The target is the bacterial thiamine biosynthesis protein ThiS.

Target sequence: MKVKVLKLGEAAKEVEVSEGATVEHVIQSSGFNREHMTVTLNGHPTFDTSPVQDGDVLTMNPHIKGGQI

Starting antibody Fv, with heavy (HC) and light (LC) chains each numbered sequentially: VH: QVQLQQSGPELVRPGVSVKISCKGSGYTFTDYAMHWVKQSHAESLEWIGVIFPAFGSANYNQKFKDKATMTVDISSSTAYLELARLTSEDSAIYYCARMDDGILALDYWGQGTLVTVSS VL: DIVMTQTPKFLLVSAGDKVTITCKASQSVEEYLTWYQQKPGQSPKLLIYYADDRYAGVPDRFTGSGYGTDFTFTISTVQAEDLAVYFCQQIYGNPATFGGGTKVEIK

Backbone model:
């Protein structure tokens, strides 16, 4: 099955994973670094253990915490 | 400077469709998800869904899946919301808004498009 | 759907008063609670994200707190320009949902 991956500043890519794969498997297959990232699945925050489905959109962006001035 | 410029107000008869545009400028259009929000009155906001311009993929609020169609044209940095088979219940202001995934919030909003469905 | 119950619906206050608005989720949304301000005739504007983080340029008098189901938004010393409707929003669950809004008026 194929999952679409977006990371700010990177070219969009499509990742092929086995049936029953999780967010963690998609991130690993993407080659993107997971550390300090906010991850969403179809526009909602998600867990690395969450299952994915064909055609899902996963986004990864640097986590922004603390007030901006 | 980030701006989301929406198309002008629509006055339509029941049963027709309308297509609202939202042009993004001042940022890389394909880097950010675009959300659509319905405001039927001052204290009623409803999330319609999200579209990811890089892929044209959308996730709809189930309530709107048979009413709304979200699309994008990357070449013009424009998102579209089409509303089908309009009734008076569809009269509202419709907003596009950009999601910043680092903060998981809608950081920039269009000015809104008023849709009025006359009987 | 996760229901966001926002109270009060309406506040009439004097300039300088403290305003407190609460938002209660029907199930946990963790920290994924956002506050927006909508002034008359304008689009919503982002004030607070991740329950308690102020967006860039938002004055210090606006604060948020909470986690899980119970969230609070405060204007420490309300000013005339704060006349608006305030909304909470969760995006933890699908669909994303908004609170019913709180209209703040200054007498």
């Amino acid at each position: 099955m194929k999952v679409k991956v977006l990371k700010l500043g990177e070219a969009a890519k499509e990742v092929e994973v086995s049936e029953g794969a999780t967010v963690e498997h998609v991130i690993q297959s993407s080659g993107f670094n997971r550390e300090h990232m906010t991850v969403t699945l179809n526009g909602h925050p998600t867990f690395d253990t969450s299952p994915v489905q064909d055609g899902d959109v996963l986004t990864m962006n640097p986590h922004i915490k603390g007030g901006q001035i | 400077q980030v701006q989301l410029q929406q198309s002008g107000p629509e006055l339509v008869r029941p049963g027709v469709s309308v297509k609202i545009s939202c042009k993004g400028s001042g940022y890389t259009f394909t880097d950010y998800a675009m959300h659509w929000v319905k405001q039927s009155h001052a204290e009623s906001l409803e999330w319609i869904g999200v579209i990811f311009p890089a892929f044209g993929s959308a996730n709809y609020n189930q309530k709107f899946k048979d009413k709304a169609t979200m699309t994008v044209d990357i070449s013009s940095s424009t998102a579209y919301l089409e509303l089908a088979r309009l009734t008076s219940e569809d009269s509202a202001i419709y907003y596009c808004a950009r999601m910043d995934d680092g903060i998981l919030a809608l950081d920039y909003w269009g000015q809104g498009t008023l849709v009025t469905v006359s009987s | 759907d996760i229901v966001m119950t926002q109270t009060p619906k309406f506040l009439l206050v004097s300039a300088g008063d403290k305003v407190t608005i609460t938002c209660k989720a029907s199930q946990s949304v963790e920290e994924y609670l956002t506050w927006y301000q909508q002034k008359p005739g304008q689009s919503p504007k982002l004030l607070i994200y991740y329950a308690d983080d102020r967006y860039a340029g938002v004055p210090d008098r606006f604060t948020g707190s909470g986690y899980g189901t119970d969230f609070t938004f405060t204007i420490s010393t309300v000013q005339a320009e704060d006349l608006a409707v305030y909304f909470c929003q969760q995006i933890y669950g699908n669909p994303a949902t908004f609170g019913g809004g709180t209209k703040v008026e200054i007498k």

All structures here are computed rather than measured, as is every verdict on whether a change strengthens, weakens or maintains binding.

The first mutant, LC E30S, D53G and Y92F, outperforms the starting design in silico and becomes the template, the best design so far, on which further replacements are made. In CDR-L3, LC F92 rests against target F47, which the tyrosine only grazed. LC S30 makes no steady contact, and LC G53 gives up a salt bridge to target K65 and a hydrogen bond to the G66 backbone. Better aromatic packing may outweigh those losses, though no replacement is tested alone.

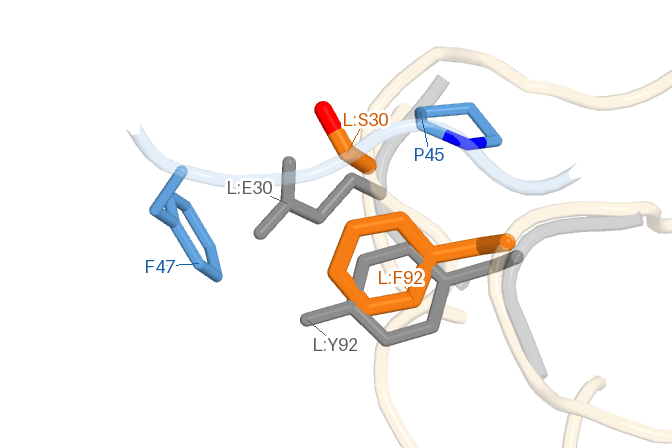
LC Y92F and E30S near target P45 and F47, with old side chains gray, new ones orange and target residues blue. Only one of the repeated predictions is pictured each time, with dashes for its possible hydrogen bonds; the discussion ignores those that don't recur across predictions.

HC G102T with LC Y49D and A56S is favored by the calculation and becomes the template. In CDR-H3, HC T102 keeps the glycine's backbone hydrogen bond to target I64 and adds side-chain contact with P62 and I64. The framework residue LC D49 loses the tyrosine's contacts with target K65 and G67 but still bonds to the G66 backbone, which LC S56 now also engages. Filling the space beside the glycine plausibly helps.

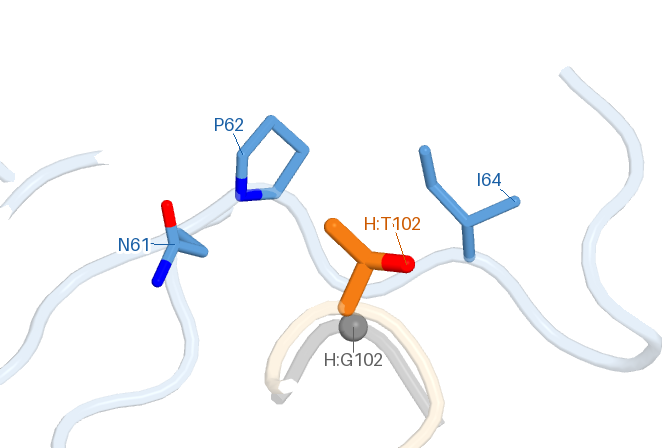
HC G102T beside target N61, P62 and I64.

HC F55Y with LC S56A and F92Y underperforms the template by a wide margin. In CDR-H2, HC Y55 gains hydrogen bonds to the backbone of target V5 and K13 but leaves L6. The LC reversions give up the bond to target G66 and loosen the contact with F47. The new polar contacts apparently cannot compensate.

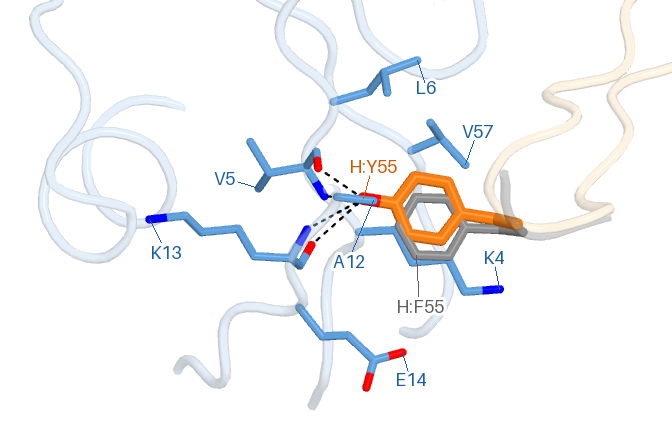
HC F55Y among target K4, V5, L6, A12, K13 and V57.

The calculation strongly disfavors HC Y32F, F52S and D101R. In the template, HC Y32 touches target L8, HC F52 covers L6, N42 and V57, and HC D101 hydrogen-bonds to T59. The mutant cannot be placed reliably on the target, so its contacts are unknown. Removing the HC F52 ring from a largely hydrophobic patch is one possible cause.

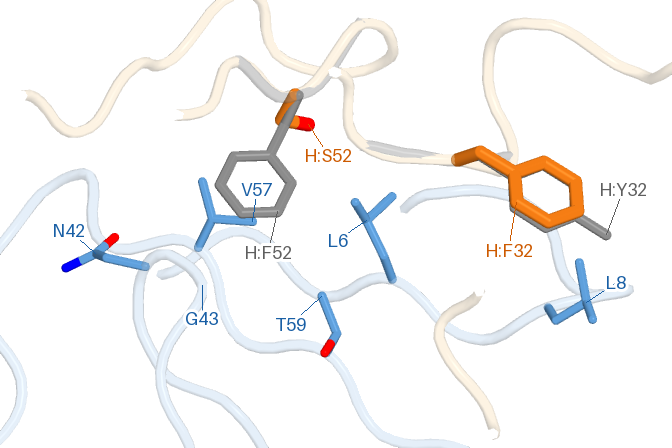
HC F52S and Y32F, laid onto the template's pose, near target L6, L8, N42 and V57.

HC D101V and T102G with LC N94T is also heavily disfavored in silico. HC V101 touches target T59 and N61 but cannot make the aspartate's hydrogen bond, and HC G102 retains only its backbone bond to I64. LC T94 engages target H44 much as the asparagine did. Contacts from CDR-H2 to target L6 also disappear, so the damage may extend beyond the replaced sites.

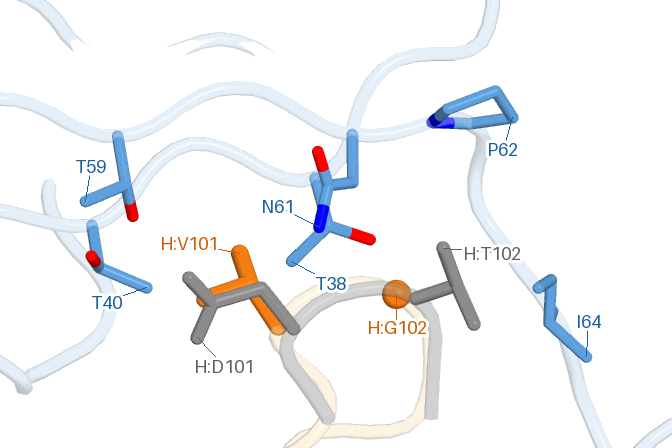
HC T102G and D101V near target T59, N61, P62 and I64.

Combining HC S57V with LC D49Y and F92Y gives a mutant that underperforms in silico. HC V57 trades the serine's hydrogen bond to target K4 for nonpolar contact with K4 and V57. LC Y49 regains contact with target K65, while LC Y92 again draws back from F47. The lost bond and looser aromatic pairing may both contribute.

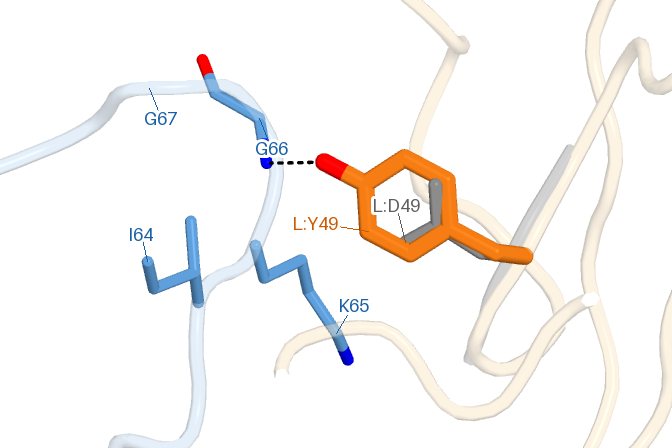
LC D49Y beside target I64, K65, G66 and G67.

HC D101E, T102L and I103R together outperform the template in silico and are carried forward. HC E101 leaves target T59 and N61 for L8. HC L102 spans target L8, N61 and I64 while preserving the backbone bond to I64. Where the isoleucine made only glancing contact, HC R103 lies along target I64 and G66 and hydrogen-bonds to the backbone of G66 and Q68. Arginine's length and hydrogen-bond donors seem well suited to this glycine-rich tail, whose backbone is accessible.

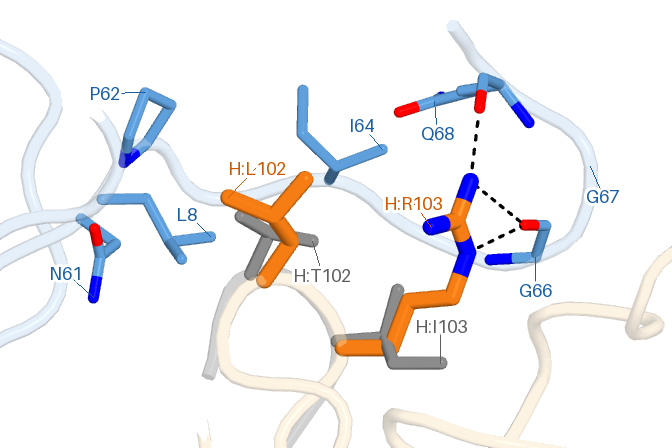
HC T102L and I103R with target L8, N61, I64, G66 and Q68.

HC F55L with LC G53A and Y55W falls far below the new template in the calculation. HC L55 keeps target K4 and L6 but exchanges A12 for V57. In CDR-L2, LC A53 gains contact with target K65, and LC W55 loses the tyrosine's faint contact with the tail. Leucine may cover the target strands less well than a flat ring, and HC R103 also loses its bond to target G66.

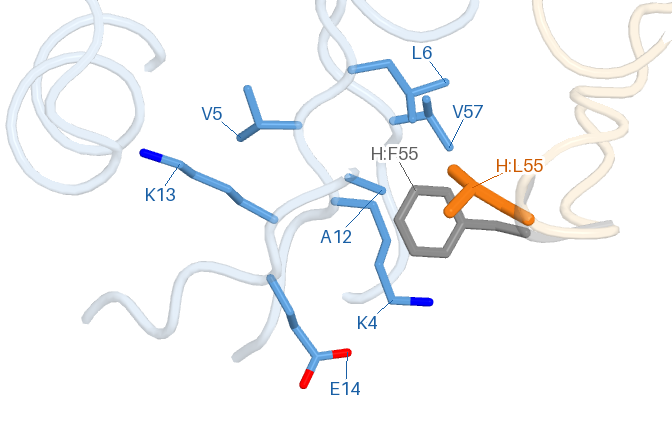
HC F55L among target K4, L6, A12 and V57.

The calculation sharply disfavors HC Y32Q and N59L with LC D52V. HC Q32 scarcely reaches target L8, which the tyrosine contacted steadily. HC L59 still touches target N42 but cannot reproduce the asparagine's hydrogen bonds to that residue's backbone and to H44. LC V52 forfeits the salt bridge to target K65. Each replacement removes an interaction, so the cost may be shared.

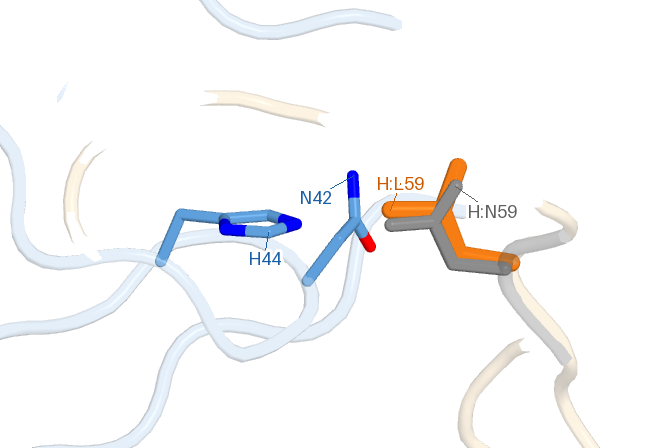
HC N59L beside target N42 and H44.

HC L102Q with LC G53T and R54E greatly underperforms in silico. HC Q102 still touches target L8 and I64, but bonds to the P62 backbone in place of the I64 backbone. LC T53 gains contact with target K65 and G66, whereas LC E54 loses the backbone bond to G67. Since HC R103 also loosens its hold, a disturbed fit along the tail is a reasonable explanation.

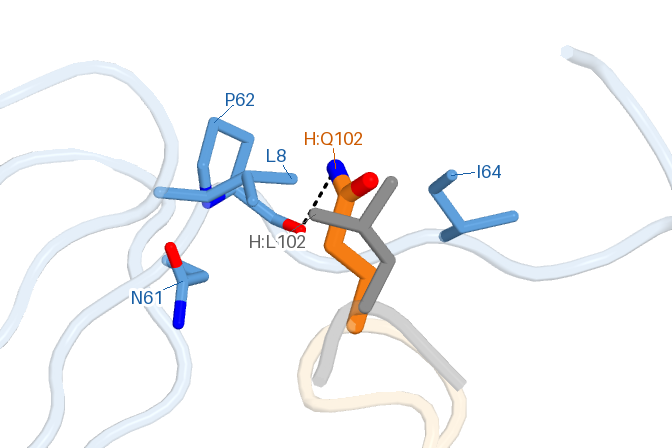
HC L102Q among target L8, N61, P62 and I64.

HC F55I with LC E31Y and I91L is strongly disfavored by the calculation. HC I55, like leucine, swaps target A12 for V57, and nearby CDR-H2 hydrogen bonds to K4 and N42 vanish. In CDR-L1, LC Y31 loses the glutamate's hydrogen bond to target H63. LC L91 preserves the contacts with target H44 and P45, making the other replacements likelier causes.

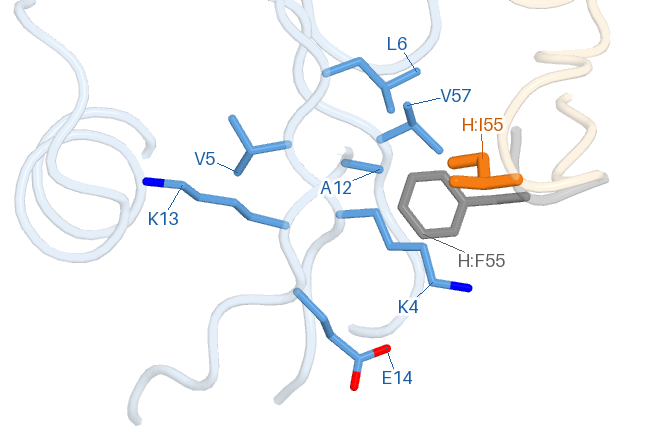
HC F55I among target K4, L6, A12 and V57.

With HC E101V and R103I and LC D49Y, the mutant underperforms in silico. HC V101 keeps target L8 and adds N61, and LC Y49 adds K65. HC I103, however, only brushes target I64 and has no side-chain donors for the G66 and Q68 backbone. Extra packing elsewhere seems not to make up for the arginine.

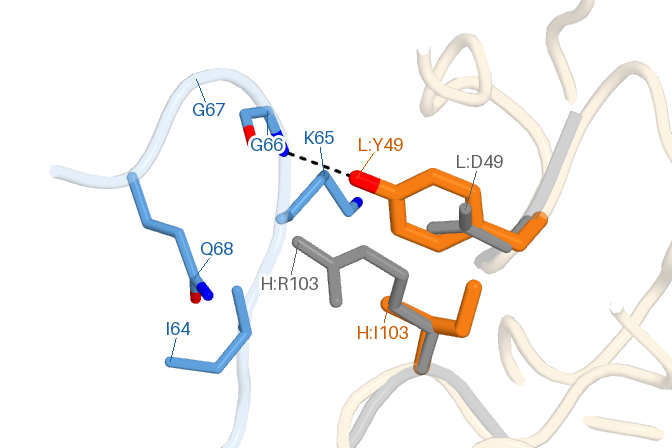
HC R103I and LC D49Y along target I64 to Q68.

HC F55W with LC E31P and D52Y is disfavored by a large computed margin. HC W55 keeps the phenylalanine's partners and adds target V5, although HC F52 loses L6. LC P31 no longer bonds to target H63, and LC Y52 cannot form the salt bridge to K65. Removing both acidic side chains near this basic stretch is probably costly.

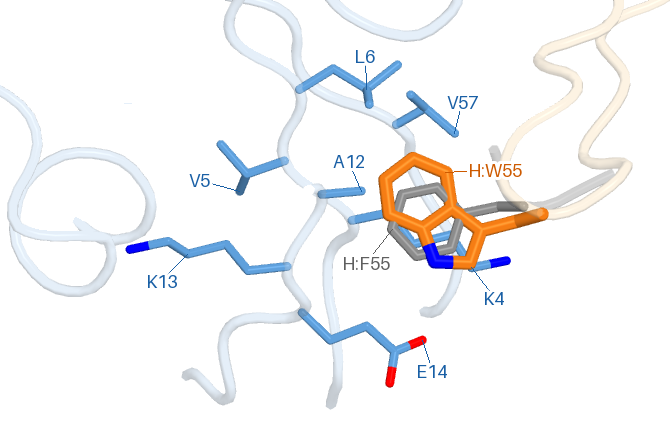
HC F55W among target K4, V5, L6 and A12.

The mutant carrying HC R103K with LC Y50S and G53S underperforms in silico. HC K103 keeps the positive charge but loses the bonds to target G66 and Q68, suggesting that arginine's guanidinium group matters more than charge alone. LC S50 hydrogen-bonds to target H63 and still touches K65, but lacks the tyrosine's contact with I64. LC S53, like the glycine, only skims the tail.

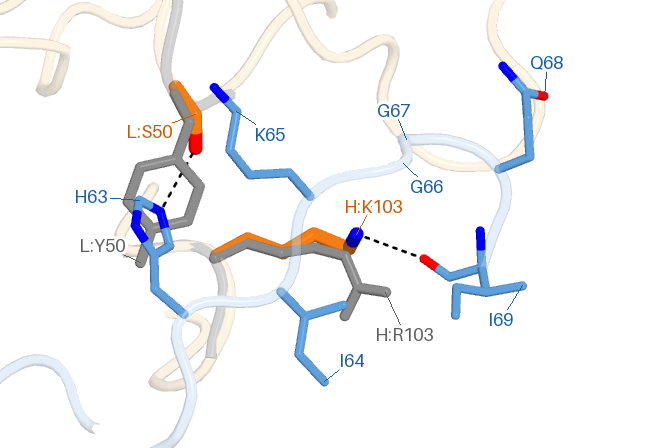
HC R103K and LC Y50S along target H63 to I69.

HC E101Q and R103I with LC F92Y is heavily disfavored by the calculation. HC Q101 shifts from target L8 to N61, HC I103 again fails to hold the tail, and LC Y92 slips away from F47. The drop exceeds that of the earlier HC R103I mutant, perhaps because these other contacts weaken too.

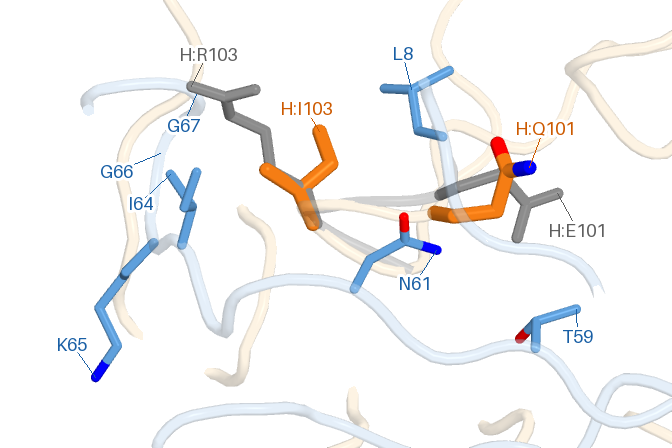
HC R103I and E101Q near target L8, N61, I64 and G66.

HC F55W and L102T with LC R54H underperforms in silico. HC W55 extends to target V5 and V57, but HC F52 again loses L6, so the larger ring may crowd its neighbor. HC T102 keeps the backbone bond to target I64 and touches P62, but no longer reaches L8 or N61. LC H54 preserves the backbone bond to target G67, which points toward the HC replacements as the cause.

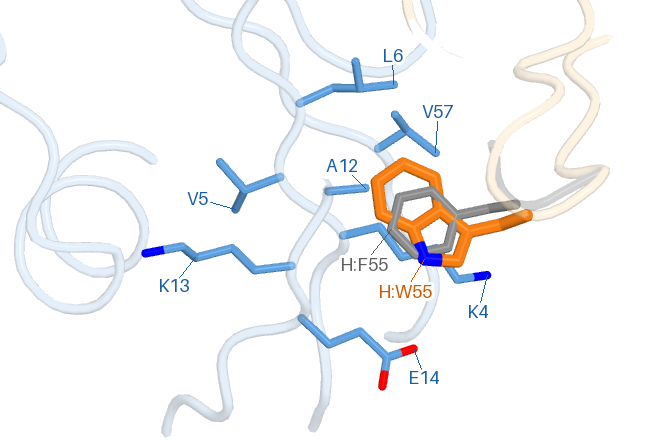
HC F55W among target K4, V5, L6, A12 and V57.

The best design overall is the seventh mutant, which far outperforms the start in silico and has a confidently modelled interface. It carries HC D101E, G102L and I103R and LC E30S, Y49D, D53G, A56S and Y92F.

Final sequence: VH: QVQLQQSGPELVRPGVSVKISCKGSGYTFTDYAMHWVKQSHAESLEWIGVIFPAFGSANYNQKFKDKATMTVDISSSTAYLELARLTSEDSAIYYCARMDELRLALDYWGQGTLVTVSS VL: DIVMTQTPKFLLVSAGDKVTITCKASQSVSEYLTWYQQKPGQSPKLLIDYADGRYSGVPDRFTGSGYGTDFTFTISTVQAEDLAVYFCQQIFGNPATFGGGTKVEIK

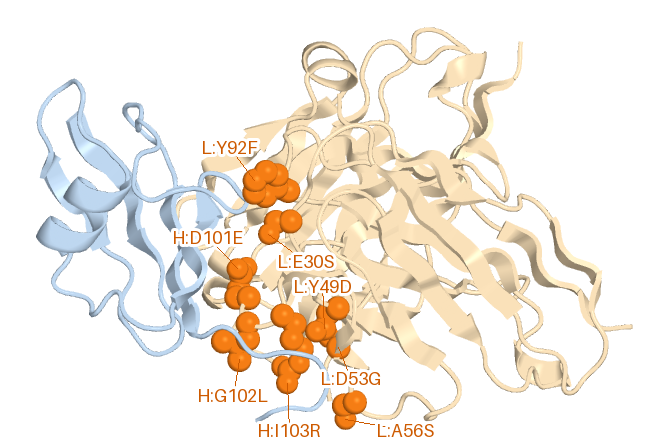
The whole final complex, with the target pale blue, the binder pale orange and side chains that differ from the start as orange spheres.

For ThiS, the predictions favor aromatic cover of the surface formed by target L6, L8, A12 and V57, supplied by HC Y32, F52 and F55. They favor hydrogen-bonding side chains at HC S57 for target K4, HC N59 for N42 and H44, and LC N94 for H44, with LC F92 against F47. Along the tail, they favor a hydrophobic HC L102 that keeps its backbone bond to target I64, HC R103 for the G66 and Q68 backbone, the LC Y50 ring over H63 to K65, and acidic LC E31 and D52 for H63 and K65.

The calculation disfavors mutants that replace HC F55, even with another aromatic residue, exchange HC R103 for lysine or isoleucine, restore tyrosine at LC 92, or remove the acidic partners of target H63 and K65. Because every mutant combines several replacements, these preferences for individual positions remain inferences.